# Side-chain choices in a minibinder against a nucleotidyltransferase domain protein

The target is a nucleotidyltransferase domain protein from Candidatus Methanofastidiosa.

Target sequence: MNSKSIDLIPNKKLTKFCKDNHIKKMSLFGSALTDSFNSESDIDLLVEFEEGQTPGIFKILEMEEEISSLLEGRKVDLRTPKDISRYFRVQVIESSEVLYAQS

Starting binder sequence: HLRPSEVDGLSDKDFFHYARYLLRDHRRRLNEVLVANGVPPITDANPMSTEAFLALAMEHRDIFAEVLREVLARQ

Predicted complex (target, then binder):
């Protein structure tokens, strides 16, 4: 099931979106990495922004809609590391699947 | 498909998902109920990080849950 979630993310459009929005790294986490993931599941994305470029909540919601449109309308939940409970943050980051990273 | 009776059992992750949904699609009603409970409304005029929003939603989880139940019941 996890390989299906990777195939759903168009790499060229994802790269442009990340560059345009000052994203340093974007990863899949949560249900997208599990056997229960299906075509109706929300897509959980972990994003790290370039220093000083982290947008506020309203812009994040706009970005969720934009990514959703790139994914044929799939619902997207866009989180930053600070949005993850500090008790689980390291585990979530270490288990996440990287989709985009600046090099 | 979330039912009103299931709202109190939401994990923190799912609660935050629905808190953002309320802010995106039901902001007027959310703010009306927040203000009625003595909590300042959430507007574009006051910059708010995602971290600050999540903290606010956790602080007022009962209010967010009530609005969510109301919204789900209308569907």
């Amino acid at each position: 099931m996890n390989s299906k979630s990777i195939d759903l993310i168009p790499n060229k459009k994802l790269t442009k979106f990340c560059k345009d929005n000052h994203i340093k790294k974007m990863s899949l986490f949560g249900s997208a990495l599990t056997d229960s993931f299906n075509s109706e599941s929300d897509i959980d994305l972990l994003v790290e922004f370039e220093e000083g470029q982290t947008p506020g909540i309203f812009k994040i919601l706009e970005m969720e809609e934009e990514i959703s449109s790139l994914l044929e309308g799939r619902k997207v939940d866009l989180r930053t590391p600070k949005d993850i409970s500090r008790y689980f943050r390291v585990q979530v980051i270490e288990s996440s699947e990287v989709l985009y990273a600046q090099s | 498909h979330l039912r009103p009776s299931e709202v109190d059992g939401l994990s923190d992750k799912d609660f935050f998902h629905y808190a953002r949904y309320l802010l995106r699609d039901h902001r007027r009603r959310l703010n009306e109920v927040l203000v009625a409970n003595g909590v300042p409304p959430i507007t574009d005029a006051n910059p708010m990080s995602t971290e600050a929003f999540l903290a606010l939603a956790m602080e007022h989880r009962d209010i967010f849950a009530e609005v969510l139940r109301e919204v789900l019941a209308r569907q």

All structures and binding effects described here are computed predictions, not measurements.

## 1. L23F/L54I

The starting binder is the first parent. Its L23, in helix 2, rests against target I57, F58 and L61, while its L54, in helix 3, grazes target D83. Predicted binding deteriorates sharply after L23F/L54I.

The candidate cannot be placed reliably on the target. Phenylalanine may be too bulky for the hydrophobic patch, but its effect cannot be separated from that of L54I.

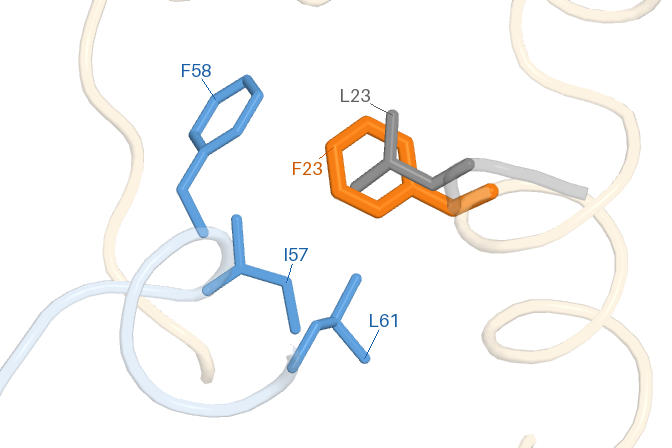
Binder L23F beside target I57, F58 and L61, with the old side chain gray, the new one orange and target residues blue. Throughout, dashed lines are the polar contacts of just the one model drawn; the text goes by what most predictions agree on, which may be fewer bonds.

## 2. M48Y/T50I

Binder loop residue M48 touches target I57 and shares a backbone hydrogen bond with it. Binder T50, in helix 3, contacts target I57 and I60 and hydrogen-bonds to D83. In the prediction, M48Y/T50I seems to hurt binding.

No dependable bound arrangement emerges. Either the bulky ring at position 48 or the loss of the hydroxyl at 50 could be responsible.

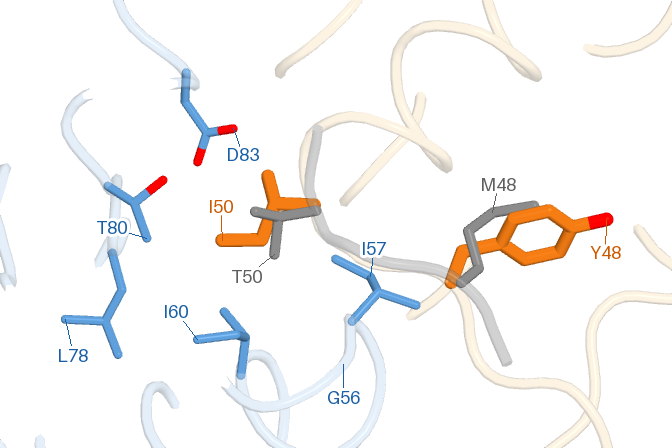
Binder M48Y/T50I near target I57, I60 and D83.

## 3. M48Y/T50N

The same loop mutation beside target I57 now accompanies asparagine in place of binder T50, the partner of target D83. Should the binder carry M48Y/T50N, its affinity is expected to fall steeply.

The complex is again too uncertain to interpret. With Y48 present, asparagine appears less suitable than isoleucine at position 50.

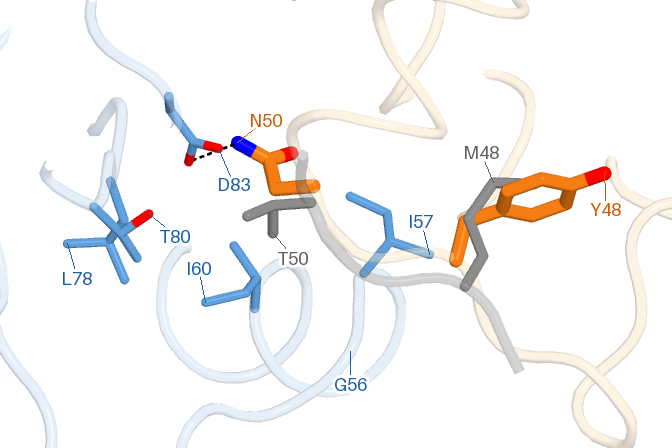
Binder M48Y/T50N near target I57, I60 and D83.

## 4. R27Y/T50I

Binder R27, in helix 2, lies against target F58, and binder T50 meets target I57, I60 and D83. Modelled binding remains comparable after R27Y/T50I, and the parent is retained.

Y27 keeps the F58 contact, while I50 touches I57 and D83 without the hydrogen bond. Binder H17 gains a hydrogen bond to target D77, and binder M48 loses its packing against I57. This points toward M48Y as the liability in candidate 2, unless R27Y masks a cost of T50I.

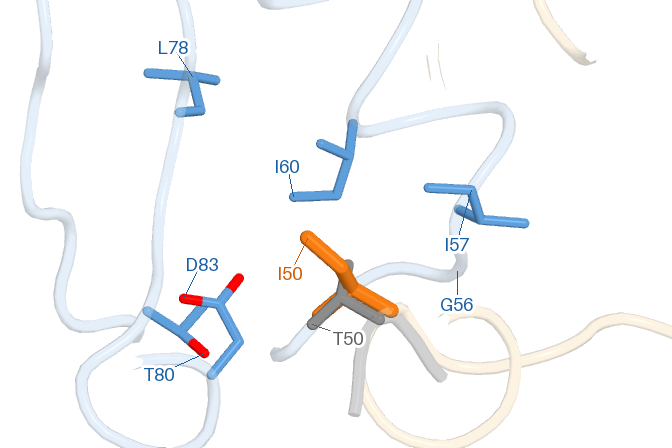
Binder T50I among target I57, I60 and D83.

## 5. H17K

Binder H17, in helix 2, only brushes target D42 and D77. H17K seems to help predicted binding, and this candidate becomes the parent.

K17 forms a salt bridge with target D42. Lysine is longer than histidine and more reliably positive, which probably lets it engage an acidic group at the limit of histidine's reach.

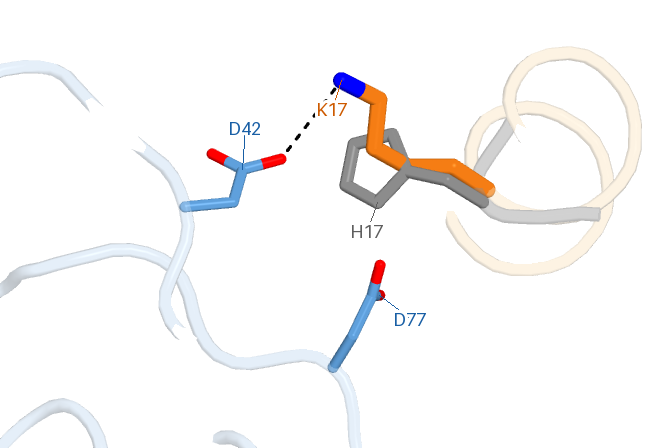
Binder H17K beside target D42 and D77.

## 6. K13Y/D44P

Binder K13, in helix 2, makes marginal contact with target D44 and R79. The binder's own D44 lies in a loop against target F58. With K13Y/D44P, affinity is expected to rise, and both mutations are carried forward.

Y13 lies against target F29 and R79 and hydrogen-bonds to D77, with a further, backbone-mediated bond to R79. P44 retains the F58 contact, and binder F16 now meets target D83. Tyrosine offers both a ring and a hydroxyl, while proline may stiffen the loop and removes a charge beside F58. Either could account for the gain.

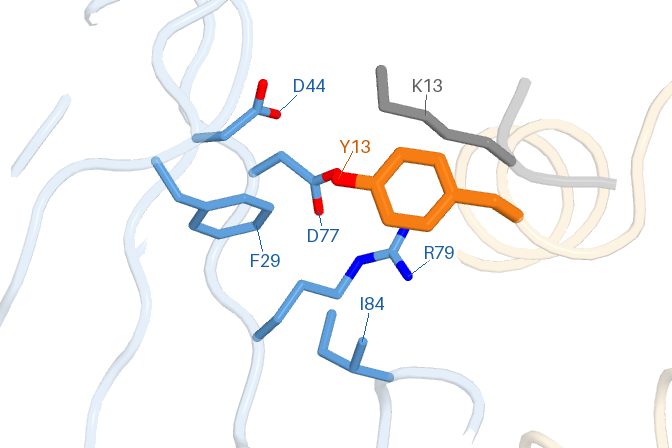
Binder K13Y among target F29, D44, D77 and R79.

## 7. R20K/T50S

Binder R20, in helix 2, touches target I57, forms salt bridges with E64 and D77, and hydrogen-bonds to the L78 backbone, close to the target's similarly charged R79. Binder T50 still meets target I57, I60 and D83. Predicted binding improves greatly after R20K/T50S, making this the new parent.

K20 preserves arginine's contacts, remains near R79, and adds packing against target L61 and E64. S50 keeps the D83 hydrogen bond but gives up threonine's packing. The slimmer side chains may let the surfaces settle together, although neither mutation is tested alone.

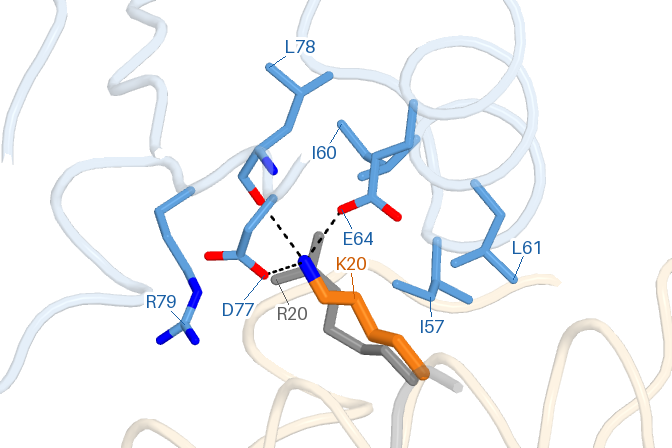
Binder R20K among target I57, L61, E64, D77, L78 and R79.

## 8. F53W

Binder F53, in helix 3, leans on target I57. By computation, F53W seems to hurt binding.

W53 still reaches I57, but binder F16 loses its packing against target R79 and D83, as does binder E51 against target K82. The larger ring probably shifts the fit. A mutation can thus keep its own contact while disturbing others.

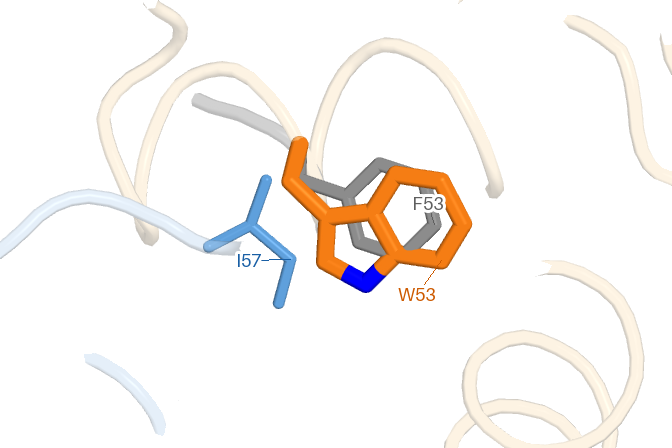
Binder F53W against target I57.

## 9. P44N/S49Q

In the binder's loop, P44 contacts target F58 and S49 skims target G56 and I57. Should the binder carry P44N/S49Q, its affinity is predicted to drop sharply.

There is no trustworthy complex to explain this. Losing proline may loosen the loop, or glutamine may crowd the target surface.

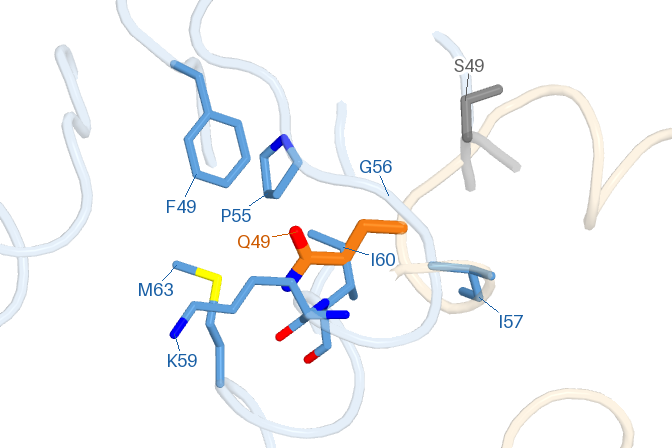
Binder S49Q, overlaid on the parent's pose, near target G56, I57 and I60.

## 10. E51S/A57V

In helix 3, binder E51 touches target K82 and has a backbone hydrogen bond with D83, while binder A57 makes no lasting target contact. Computed binding is comparable after E51S/A57V, so the parent stays.

S51 preserves both interactions and V57 remains off the interface, though binder F16 loses its contact with D83. The glutamate's charge appears dispensable.

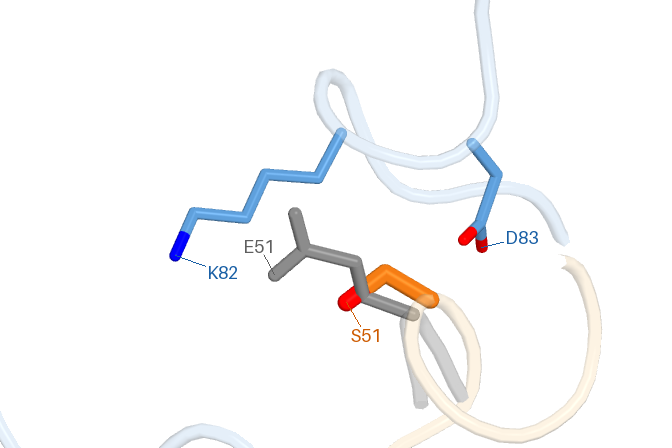
Binder E51S beside target K82 and D83.

## 11. E51P

Proline now replaces binder E51, the neighbour of target K82 and D83. E51P seems to hurt predicted binding severely.

The binder's placement becomes uncertain. Proline lacks an amide hydrogen and restricts the main chain, so it may disrupt the backbone hydrogen bond with D83. That would explain why serine is tolerated here and proline is not.

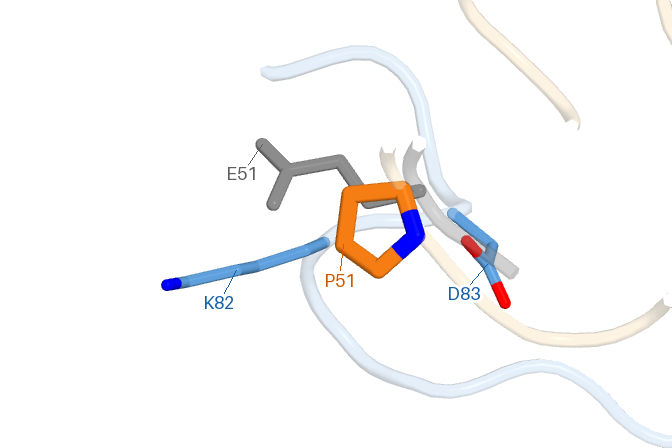
Binder E51P, overlaid on the parent's pose, beside target K82 and D83.

## 12. K20N/P44F

Binder K20 links target E64, D77 and the L78 backbone while lying along I57 and L61. Binder P44 touches target F58. With K20N/P44F, affinity is expected to fall far below the parent's.

F44 still meets F58, but N20 retains only L61. Binder F16 loses target R79 and D83, while binder Y13 gains packing against target D44. The missing salt bridges are a likely cause, since asparagine is short and neutral, though P44F may contribute.

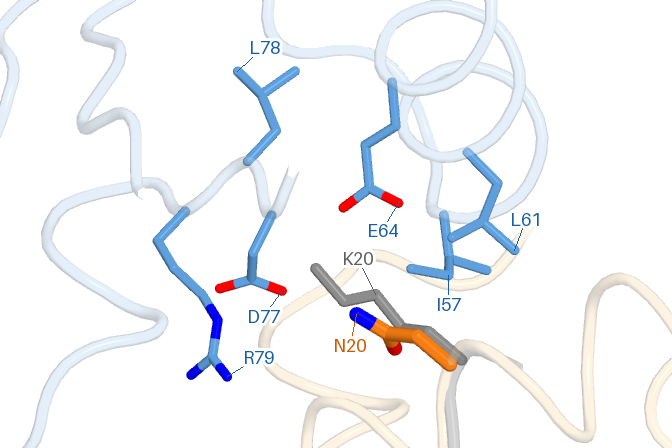
Binder K20N among target L61, E64, D77 and L78.

## 13. M48I

In the current parent, binder M48 holds target I57 through a hydrogen bond between their backbones. Predicted binding is about the same after M48I, which is not adopted.

I48 makes the same bond. A main-chain interaction can plausibly survive a modest side-chain swap, although the Y48 candidates caution against a large ring.

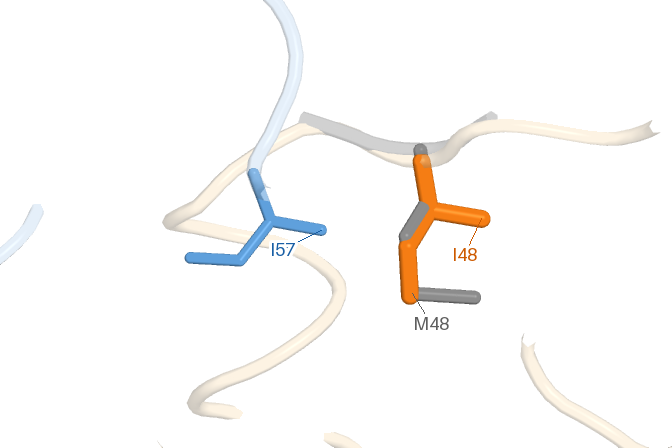
Binder M48I beside target I57.

## 14. K20S/R24P

Binder K20 pairs with target E64 and D77. One helical turn away, binder R24 pairs with target E64 and E65. In the model, K20S/R24P seems to damage binding heavily.

No reliable complex is obtained. The pair removes positive charges facing an acidic surface, and proline may also distort helix 2, but the shares of these effects are unknown.

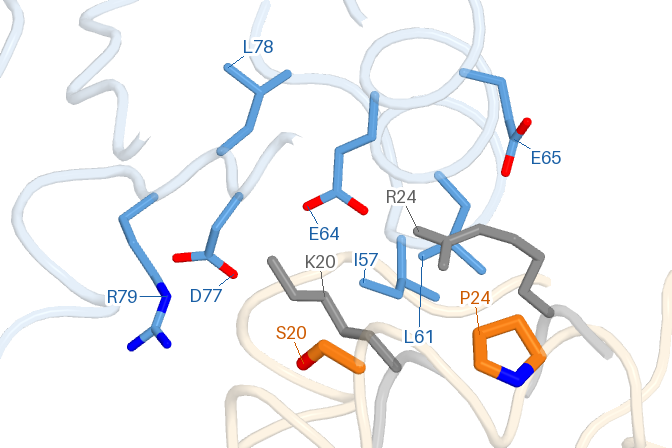
Binder K20S/R24P, overlaid on the parent's pose, near target E64, E65 and D77.

## 15. Y13R/K20I

Binder Y13 lies against target F29 and R79 and hydrogen-bonds with target D44, D77 and R79. Binder K20 bridges target E64 and D77. Should the binder carry Y13R/K20I, its predicted affinity falls steeply.

R13 makes only a salt bridge with target D44, and I20 touches only target L61. Binder F16 and R24 also lose packing. The new charge pair apparently cannot replace the networks lost at both positions.

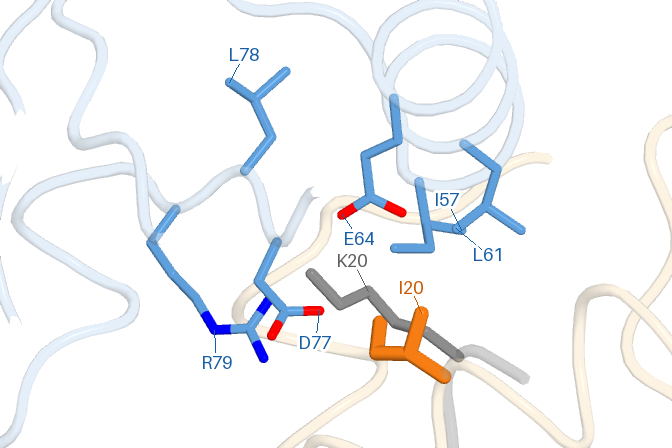
Binder K20I among target L61, E64 and D77.

## 16. K20Y/S50A

Binder K20 engages target E64, D77 and L78, and binder S50 hydrogen-bonds to target D83. Modelled binding deteriorates greatly after K20Y/S50A.

Y20 contacts only target I57, and A50 scarcely reaches I57 and D83. Binder Y13 loses its hold on target D77 and R79, and binder R24 approaches the positive target K75. A new salt bridge from binder K17 to D77 appears insufficient to compensate. The lost charge, the added ring and the lost serine hydroxyl may all matter.

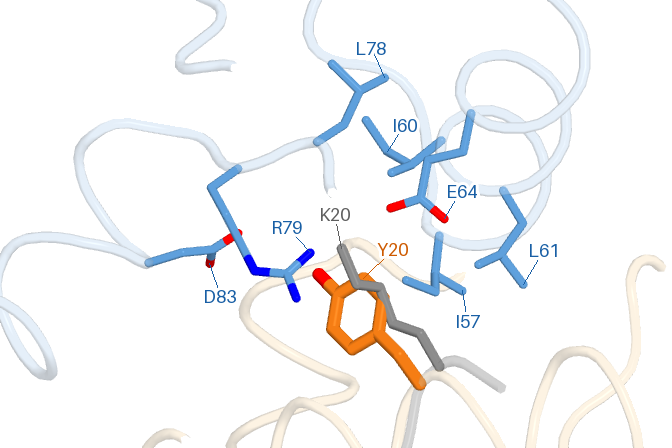
Binder K20Y among target I57, L61, E64 and R79.

## 17. T43S/A52D

Binder loop residue T43 lightly touches target F58, and binder A52, in helix 3, has no persistent target contact. T43S/A52D seems neutral for predicted binding, and the parent is kept.

S43 remains marginal and D52 finds no partner, which suggests that these side chains contribute little to the interface.

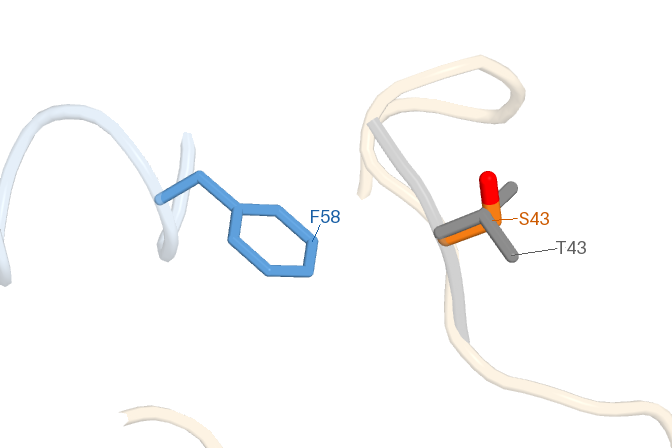
Binder T43S near target F58.

## 18. E51W

Tryptophan replaces binder E51 beside target K82 and D83. With E51W, affinity is expected to hold steady, and the parent is unchanged.

W51 keeps the K82 contact and the backbone hydrogen bond with D83, and also reaches target T54 without evident benefit. Together with the serine and proline results, this suggests that position 51 matters mainly through its backbone.

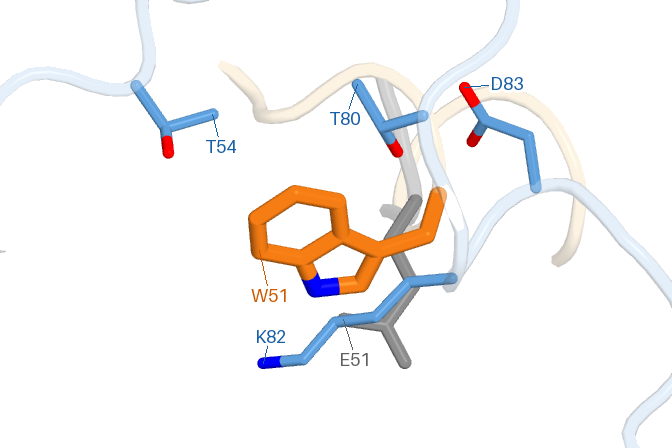
Binder E51W among target T54, K82 and D83.

## What the target wants from a binder

Candidate 7 is the best design overall. It carries K13Y/H17K/R20K/D44P/T50S and ranks far above the start in predicted binding, with a confidently modelled interface.

Final binder sequence: HLRPSEVDGLSDYDFFKYAKYLLRDHRRRLNEVLVANGVPPITPANPMSSEAFLALAMEHRDIFAEVLREVLARQ

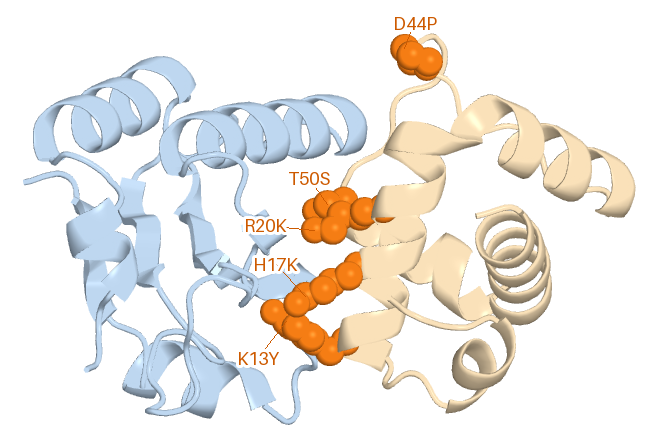
The final complex, with the target pale blue, the binder pale orange and side chains that differ from the start as orange spheres.

The predictions favor positive side chains along helix 2, facing the target's acidic residues. Binder K17 pairs with target D42 and D44, binder K20 with target E64 and D77, and binder R24 with target E64 and E65. Lysine appears especially well suited to position 20, where it combines charge with slender packing. Every candidate with a neutral residue there fares far worse, although each carries a second mutation. Nearby, binder Y13 and F16 supply aromatic surfaces around target R79, and the tyrosine adds hydrogen bonds.

The target's hydrophobic patch of I57, F58 and L61 is covered by binder L23, R27, I42, P44 and F53. The favored design also keeps backbone hydrogen bonds from binder position 48 to target I57 and from 51 to target D83. Binder S50 offers D83 a small hydrogen-bonding partner, and binder L54 rests against it.

The predictions argue against tryptophan at binder position 53 and proline at 51. Paired mutations suggest, less directly, avoiding aromatic rings at 23 and 48, proline at 24, and the loop combination P44N/S49Q. Binder positions 43, 52 and 57 tolerate the changes tried, as does 51 when its backbone bond survives.